The nanobody covers a surface of a RelE/ParE family toxin from a Chloroflexota bacterium, formed by the exposed edge of a β-strand and the helices beside it. Nothing here was measured in a laboratory: all structures and outcomes are computed.

Toxin: MSYRLGISSSAEREMRALSKDILQRIHQRISRLQEQPFAAGTRKLAGGSGYRVRVGDYRIIYVVDQADPAVTIVHVRHRREAYR

Starting nanobody: QVQLVESGGGLVQAGGSLRLSCAVSGRTSNIKAMGWFRQAPGKEREFVATINWSIGLTLYADSVKGRFTISRDTAKNMVFLQMNSLKIEDTALYYCAVGEGGDYYHVNAKRGYDYWGQGTQVTVSS

Structure prediction before any mutation:
């Protein structure tokens, strides 16, 4: 069962700044999250519905609404900047 | 107002190809995504493909993956759907849609889209 996919304006801006190679890898990971948002490699964030996965030196931060069902990409950030 | 005009539909034999086009006129500064949906007689309108306008990220319905390709021309405010290896089940009225979303938007669902074209008919015969 595929989840509906949402993309925040913040994640969109962050992805625009990425190289073509990294963006392609992030695109592929997002497609898998939409199908399986809790697959191996996901890590739950404290305080709610937040999750993250790693793609190279970047992290995809997302939320999941199982009732919708939907996955919303909230941030795509370099690991040094993930807490901004 | 934003207006969408689809073209490129028609009658084609199974296994054949068609290329749909959609032109957006009017206000264009807030496009977040453009997509294609389709509706067969007696069925609900279903998602086919979408492309994020600024980063070009694409998503496809499982039923069309590997056969259909969505692309965009941001300079001309156009979106295209290349449909290859067409099947009888692809017969439908195909709609172009534009989403102008805010902080979040859903790209593979009707509710993520604010403006719709009138549709172009694709009919696949055996």
């Amino acid at each position: 069962m595929s989840y509906r996919l949402g993309i925040s304006s913040s994640a969109e801006r962050e992805m625009r700044a990425l190289s073509k190679d990294i963006l392609q890898r992030i695109h592929q990971r997002i497609s898998r999250l939409q199908e399986q948002p809790f697959a191996a490699g996901t890590r739950k964030l404290a305080g709610g519905s937040g999750y993250r996965v790693r793609v190279g030196d970047y992290r995809i931060i997302y939320v999941v609404d199982q009732a919708d069902p939907a996955v919303t990409i909230v941030h795509v950030r370099h690991r040094r900047e993930a807490y901004r | 107002q934003v207006q969408l005009v689809e073209s490129g539909g028609g009658l084609v034999q199974a296994g054949g190809s068609l290329r749909l086009s959609c032109a957006v006129s009017g206000r264009t500064s807030n496009i977040k995504a453009m997509g294609w949906f389709r509706q067969a007689p007696g069925k609900e309108r279903e998602f086919v493909a979408t492309i994020n306008w600024s980063i070009g990220l694409t998503l496809y319905a499982d039923s069309v993956k590997g056969r259909f390709t969505i692309s965009r021309d941001t300079a001309k405010n156009m979106v295209f759907l290349q449909m290859n290896s067409l099947k009888i089940e692809d017969t439908a009225l195909y709609y172009c849609a534009v989403g102008e979303g805010g902080d979040y938007y859903h790209v593979n669902a009707k509710r993520g889209y604010d403006y719709w074209g009138q549709g172009t008919q694709v009919t696949v015969s055996s």

Numbering is sequential along each chain, with no antibody scheme, and every substitution is in the nanobody. CDR3 pairs its backbone with toxin Leu5, Ile7 and Ser9. CDR2 rests against helical toxin residues Met15, Arg16, His27 and Ile30, while all three CDRs reach toxin Glu12. Each variant is made from the best design so far and compared with it.

## Variant 1: positions 54 and 104

Ser54→Lys + Tyr104→Ser ranks about the same as the starting design, which is retained. In CDR2, lysine still lies against toxin Arg16 but loses serine's hydrogen bonds to it and to Glu12. In CDR3, Ser104 touches toxin Ser8 without reaching Thr72 as tyrosine did. The lost contacts seem dispensable, unless the two changes offset each other.

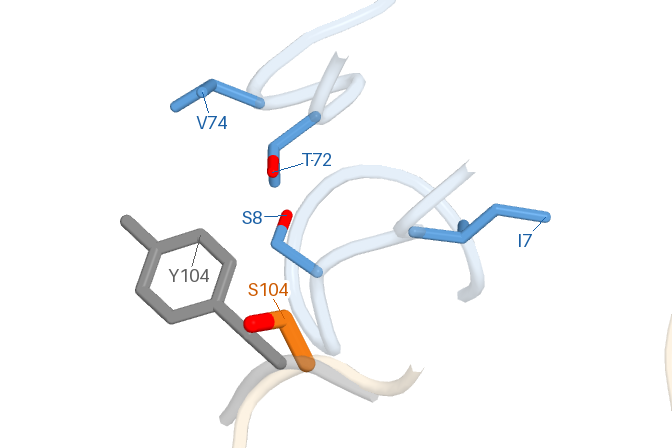
Tyr104→Ser near toxin Ser8 and Thr72, with the old side chain gray, the new one orange and toxin residues blue. The close-ups each come from a single predicted structure, whose polar contacts are dashed; a bond that most other predictions lack is treated as absent in the text.

## Variant 2: positions 55 and 105

With Ile55→Phe + Tyr105→Ser, predicted affinity falls, and both are dropped. Ile55 sat against toxin Met15 and Arg16, while Tyr105 paired with the toxin Ile7 backbone and hydrogen-bonded to Glu12. The variant cannot be placed reliably on the toxin. Phenylalanine may be too bulky or serine too small, but neither is tested alone.

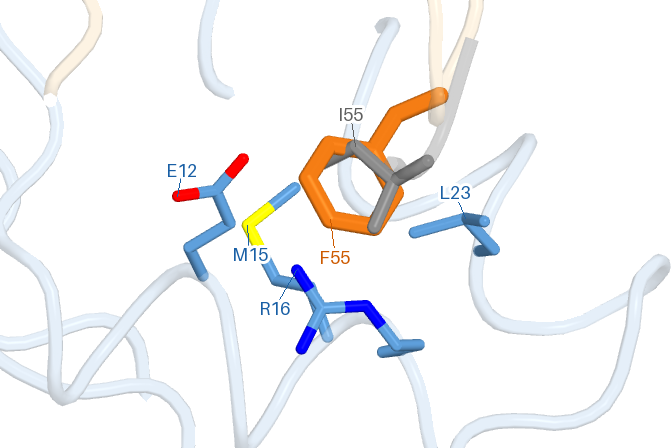
Ile55→Phe beside toxin Glu12, Met15, Arg16 and Leu23.

## Variant 3: positions 32 and 59

Lys32→Leu + Leu59→Gly leaves the ranking essentially unchanged and is not adopted. CDR1 gives up its salt bridge to toxin Glu12, which leucine only grazes, and CDR2 position 59 loses its contact with toxin Leu5. Tyr105 also stops bonding to Glu12. Compensation may come from Ile55, whose backbone now bonds to toxin His27, and Leu57, which reaches toxin Ile7.

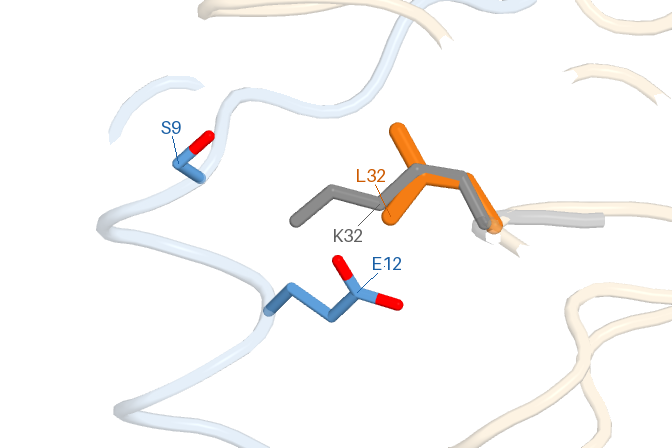
Lys32→Leu near toxin Ser9 and Glu12.

## Variant 4: position 106

His106→Ile ranks higher and becomes the best design so far. This CDR3 histidine only brushed toxin Arg4, Leu5, Gly6, Asp68 and Ala70, whereas isoleucine settles against Leu5. A nonpolar, β-branched residue favors an extended backbone, so it probably suits a segment paired with the toxin strand.

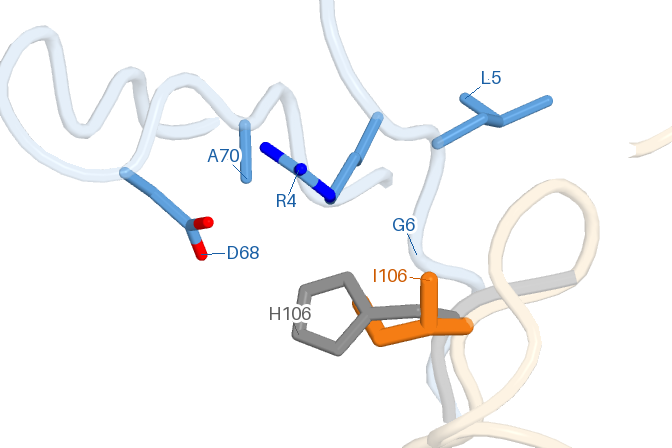
His106→Ile among toxin Arg4, Leu5, Gly6, Asp68 and Ala70.

## Variant 5: position 52

Asn52→Met raises predicted affinity and is carried forward. Asparagine in CDR2 hydrogen-bonded to toxin Glu12; the longer, flexible methionine lies against toxin Ile7 instead. Tyr105 loses its bond to Glu12 too. Covering a hydrophobic side chain appears to be worth more here than two polar contacts, for which water can compete.

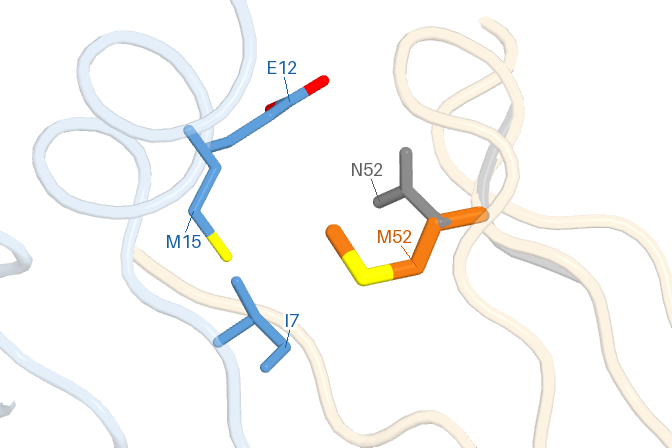
Asn52→Met near toxin Ile7, Glu12 and Met15.

## Variant 6: position 103

Asp103→Tyr ranks lower, so aspartate stays. Both residues make the same hydrogen bonds from their CDR3 backbone to toxin Ser9, and the contacts do not explain the drop. Aspartate often stabilizes turns and helix starts, a role that tyrosine might fill poorly.

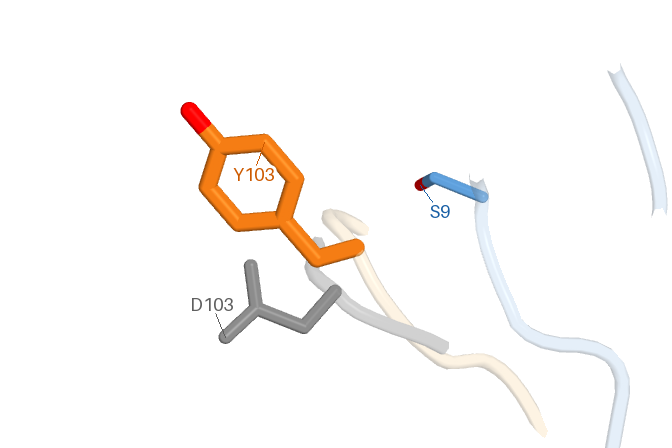
Asp103→Tyr next to toxin Ser9.

## Variant 7: positions 55 and 104

Predicted affinity rises with Ile55→Val + Tyr104→Val, and both are kept. Val55 preserves the contacts with toxin Met15 and Arg16. Tyr104 had by now been touching only toxin Ser8, but valine meets Gly6, Ser8 and Thr72. A compact side chain plausibly fits well over these small strand residues, although the gain belongs to the pair.

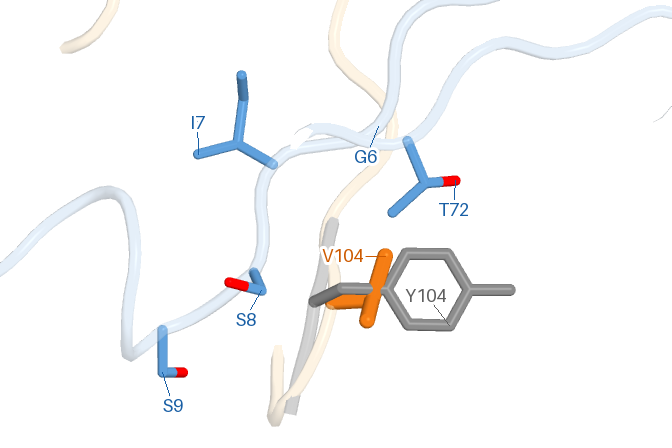
Tyr104→Val over toxin Gly6, Ser8 and Thr72.

## Variant 8: positions 105 and 107

Tyr105→Ile + Val107→Leu ranks higher, giving a new best design so far. Both CDR3 positions keep their backbone pairing, with toxin Ile7 and Leu5 respectively. Ile105 retains tyrosine's side-chain contact with Glu12 but not with Ile7, and Leu107 rests on Leu5 as valine did.

Met52 now reaches toxin Glu12, while the backbones of Gly102 and Asp103 each lose a bond to toxin Ser9 and Val104 leaves Ser8. These contacts offer no clear reason for the gain, though aliphatic side chains may fit more snugly along the strand.

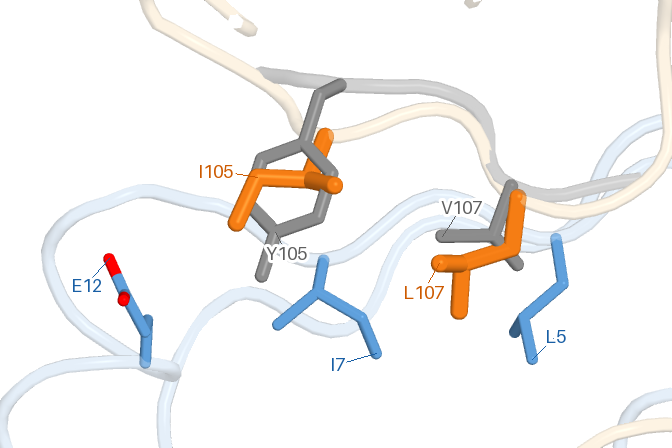
Tyr105→Ile + Val107→Leu along toxin Leu5, Ile7 and Glu12.

## Variant 9: positions 103 and 105

Asp103→Tyr + Ile105→Arg ranks far lower and is discarded. The backbone bonds to toxin Ser9 and Ile7 survive, but arginine loses isoleucine's contact with Glu12 and forms no salt bridge in exchange. Tyr103 alone cost less in an earlier design, which suggests that an unpaired charge at 105 adds to the penalty.

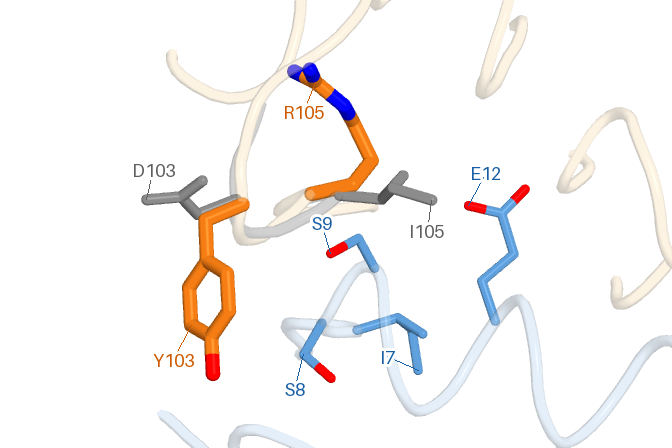
Ile105→Arg + Asp103→Tyr near toxin Ile7, Ser8, Ser9 and Glu12.

## Variant 10: position 59

Leu59→Lys lowers predicted affinity, and leucine remains. Leucine lay against toxin Leu5 and Gln34; lysine keeps the first contact and hydrogen-bonds to Gln34. Since glycine was tolerated here in variant 3, the likelier cost is placing a charge beside hydrophobic Leu5, rather than losing leucine's bulk.

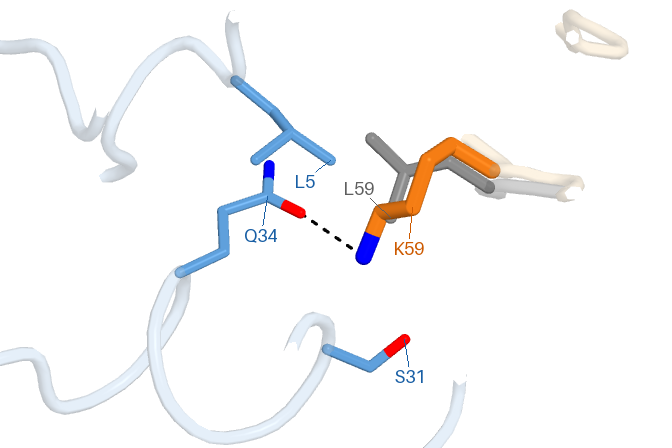
Leu59→Lys near toxin Leu5, Ser31 and Gln34.

## Variant 11: positions 105 and 108

Predicted affinity falls steeply for Ile105→Glu + Asn108→Arg, and neither is kept. Ile105 touched toxin Glu12, while Asn108 in CDR3 bonded to the backbone of toxin Tyr3 and Leu5 and leaned on Arg4. No dependable pose emerges. Repulsion is plausible at either site, with glutamate near Glu12 and arginine near Arg4.

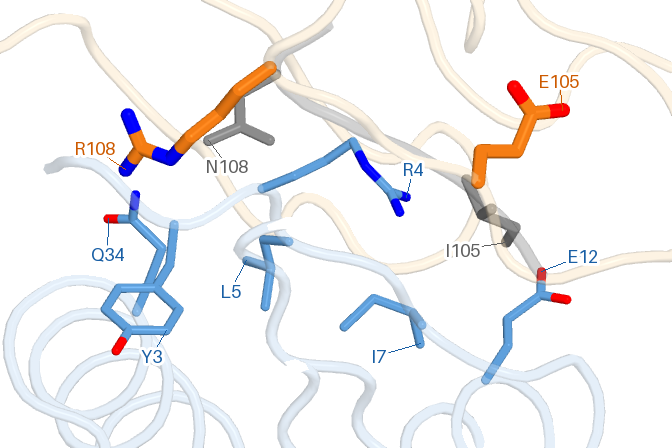
Ile105→Glu + Asn108→Arg, laid onto the earlier design's pose, near toxin Arg4, Leu5, Ile7 and Glu12.

## Variant 12: positions 59 and 107

Leu59→Ile + Leu107→Thr ranks much lower and is set aside. Ile59 still touches toxin Leu5 but no longer Gln34. Thr107 keeps the backbone pairing, yet trades nonpolar contact with Leu5 for a hydrogen bond to that residue's backbone. Nanobody Thr58 also loses a backbone bond to toxin His27. Poorer hydrophobic cover of Leu5 may be responsible, though the substitutions cannot be separated.

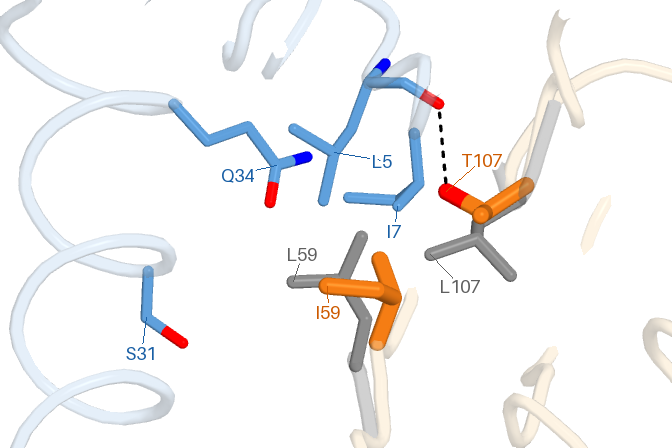
Leu59→Ile + Leu107→Thr around toxin Leu5, Ile7, Ser31 and Gln34.

## Variant 13: positions 57 and 105

Leu57→Gln + Ile105→Asn sharply reduces predicted affinity, so both are rejected. Leu57 in CDR2 nestled against toxin His27 and Ile30, but glutamine scarcely reaches His27. Asn105 keeps only the backbone pairing with toxin Ile7. The nanobody shifts, separating Met52 from toxin Glu12 and breaking the salt bridge from framework Lys65 to toxin Glu35. Polar amides seem poor replacements for this nonpolar pair.

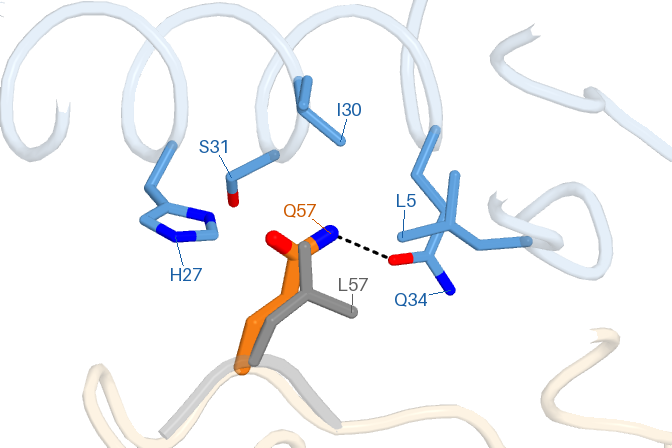
Leu57→Gln near toxin Leu5, His27 and Ile30, with the old binder laid onto the new pose.

## Variant 14: positions 106 and 108

Ile106→Leu + Asn108→Tyr ranks far below the best design so far, which stands. Ile106 had come to rest on toxin Arg4, whereas leucine finds no lasting contact. Tyr108 touches toxin Arg4 and Leu5 but lacks asparagine's bonds to the toxin backbone. Leu107 loses its pairing with Leu5, suggesting that this end of CDR3 loosens. The Thr58 bond to toxin His27 and the Lys65 bridge to toxin Glu35 also disappear.

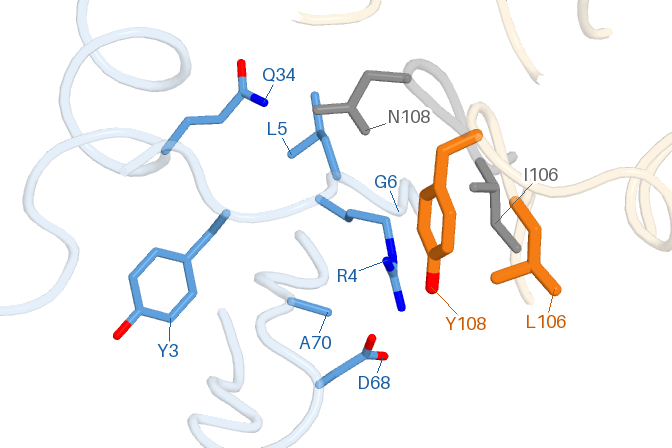
Asn108→Tyr + Ile106→Leu near toxin Tyr3, Arg4, Leu5 and Gly6.

## Variant 15: positions 103 and 107

Asp103→Pro + Leu107→Val ranks lower and is not carried forward. Both positions keep their backbone pairing, and valine still touches toxin Leu5. Pro103 and Gly102 each gain a backbone bond to toxin Ser9, and Val104 regains Ser8, but Val55 leaves toxin Leu23 and Ile105 leaves Glu12. The extra hydrogen bonds may not repay the lost packing or the missing aspartate.

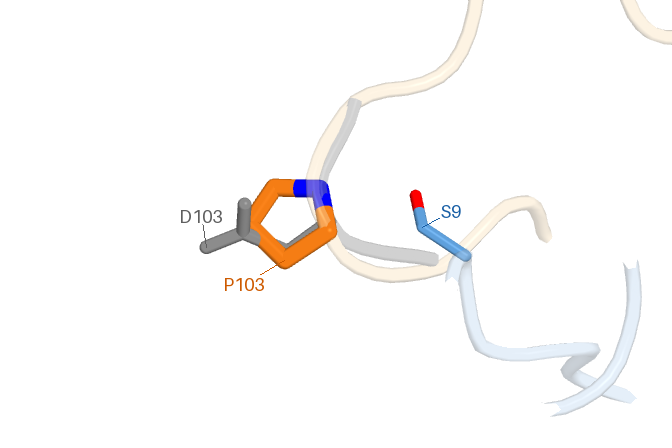
Asp103→Pro beside toxin Ser9.

## Variant 16: positions 32 and 112

With Lys32→Arg + Gly112→Ser, predicted affinity rises, and both are adopted. Arginine keeps the salt bridge to toxin Glu12, adds a hydrogen bond to the Ile7 backbone and lies against Ser9. Its broad guanidinium group can serve several partners at once, a likely source of the gain. Position 112 has no steady toxin contact before or after, though serine could influence the shape of CDR3.

Nearby, Asp103 gains a bond to toxin Ser9, Val104 meets Ser8 and Leu107 meets Ile7. Val55, Thr58 and Ile105 lose their contacts with toxin Leu23, His27 and Glu12, respectively.

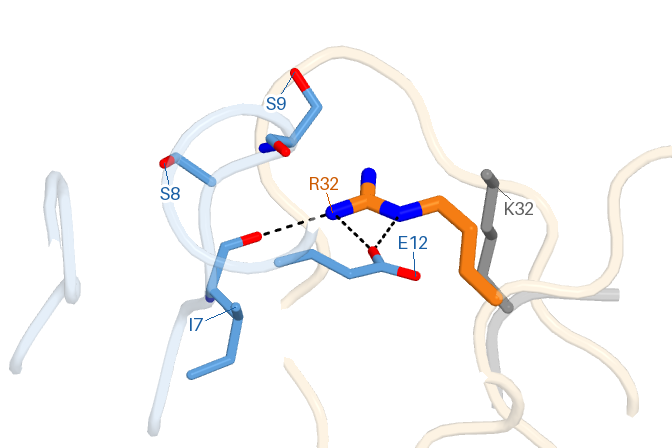
Lys32→Arg near toxin Ile7, Ser8, Ser9 and Glu12.

## Variant 17: positions 57 and 109

Leu57→Asp + Ala109→Val ranks far lower, and both are dropped. Aspartate touches and hydrogen-bonds to toxin His27 but loses leucine's contact with Ile30. In CDR3, Val109 presses on toxin Arg4, which alanine only skimmed, and Leu107 regains contact with toxin Leu5. As in variant 13, a polar residue beside Ile30 is a plausible cause, though valine may contribute.

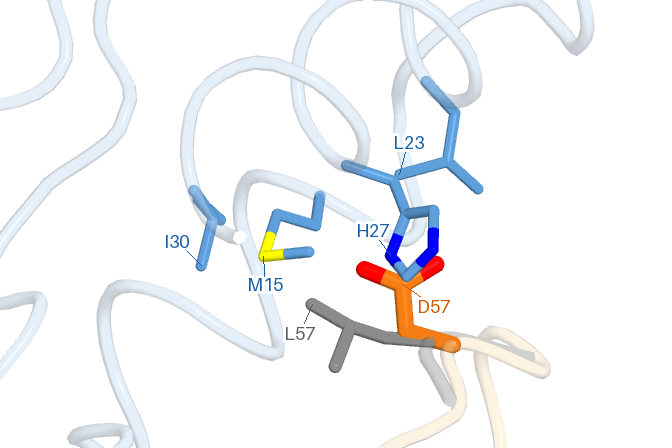
Leu57→Asp among toxin Met15, Leu23, His27 and Ile30.

## The final design

Variant 16 is the best overall. It ranks far above the starting nanobody, and its interface is predicted with confidence. It carries Lys32→Arg + Asn52→Met + Ile55→Val + Tyr104→Val + Tyr105→Ile + His106→Ile + Val107→Leu + Gly112→Ser.

Final nanobody: QVQLVESGGGLVQAGGSLRLSCAVSGRTSNIRAMGWFRQAPGKEREFVATIMWSVGLTLYADSVKGRFTISRDTAKNMVFLQMNSLKIEDTALYYCAVGEGGDVIILNAKRSYDYWGQGTQVTVSS

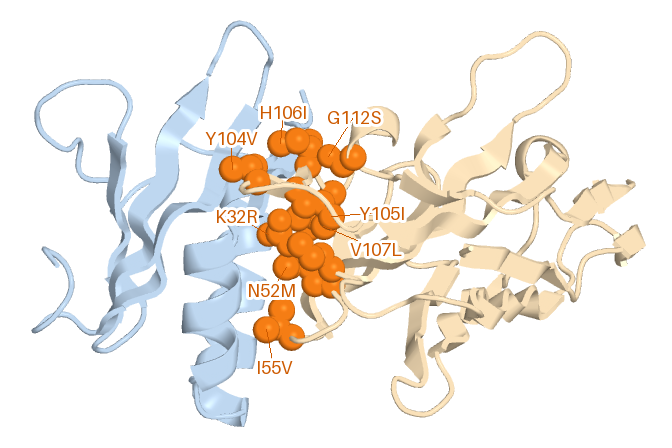
The final complex, with the toxin pale blue, the nanobody pale orange and side chains that differ from the start as orange spheres.

## What this toxin wants from a binder

The predictions favor a CDR3 that pairs with the backbone of toxin Leu5, Ile7 and Ser9 and carries aliphatic side chains at 104 through 107. Aspartate at 103 and asparagine at 108 flank this stretch with hydrogen bonds.

In CDR2, they favor methionine at 52 over toxin Ile7, valine at 55 against Met15 and Arg16, and leucine at 57 against His27 and Ile30. Leucine at 59 suits toxin Leu5 but appears less essential. In CDR1, arginine at 32 links toxin Glu12 to the strand, and framework Lys65 pairs with toxin Glu35.

The changes to avoid are tyrosine at 103, lysine at 59 and, on the evidence of paired substitutions only, polar or charged replacements at 57, 105 and 107 and bulky ones at 108. On this surface, an added hydrogen bond seldom raises predicted affinity when it displaces a well-fitted nonpolar side chain.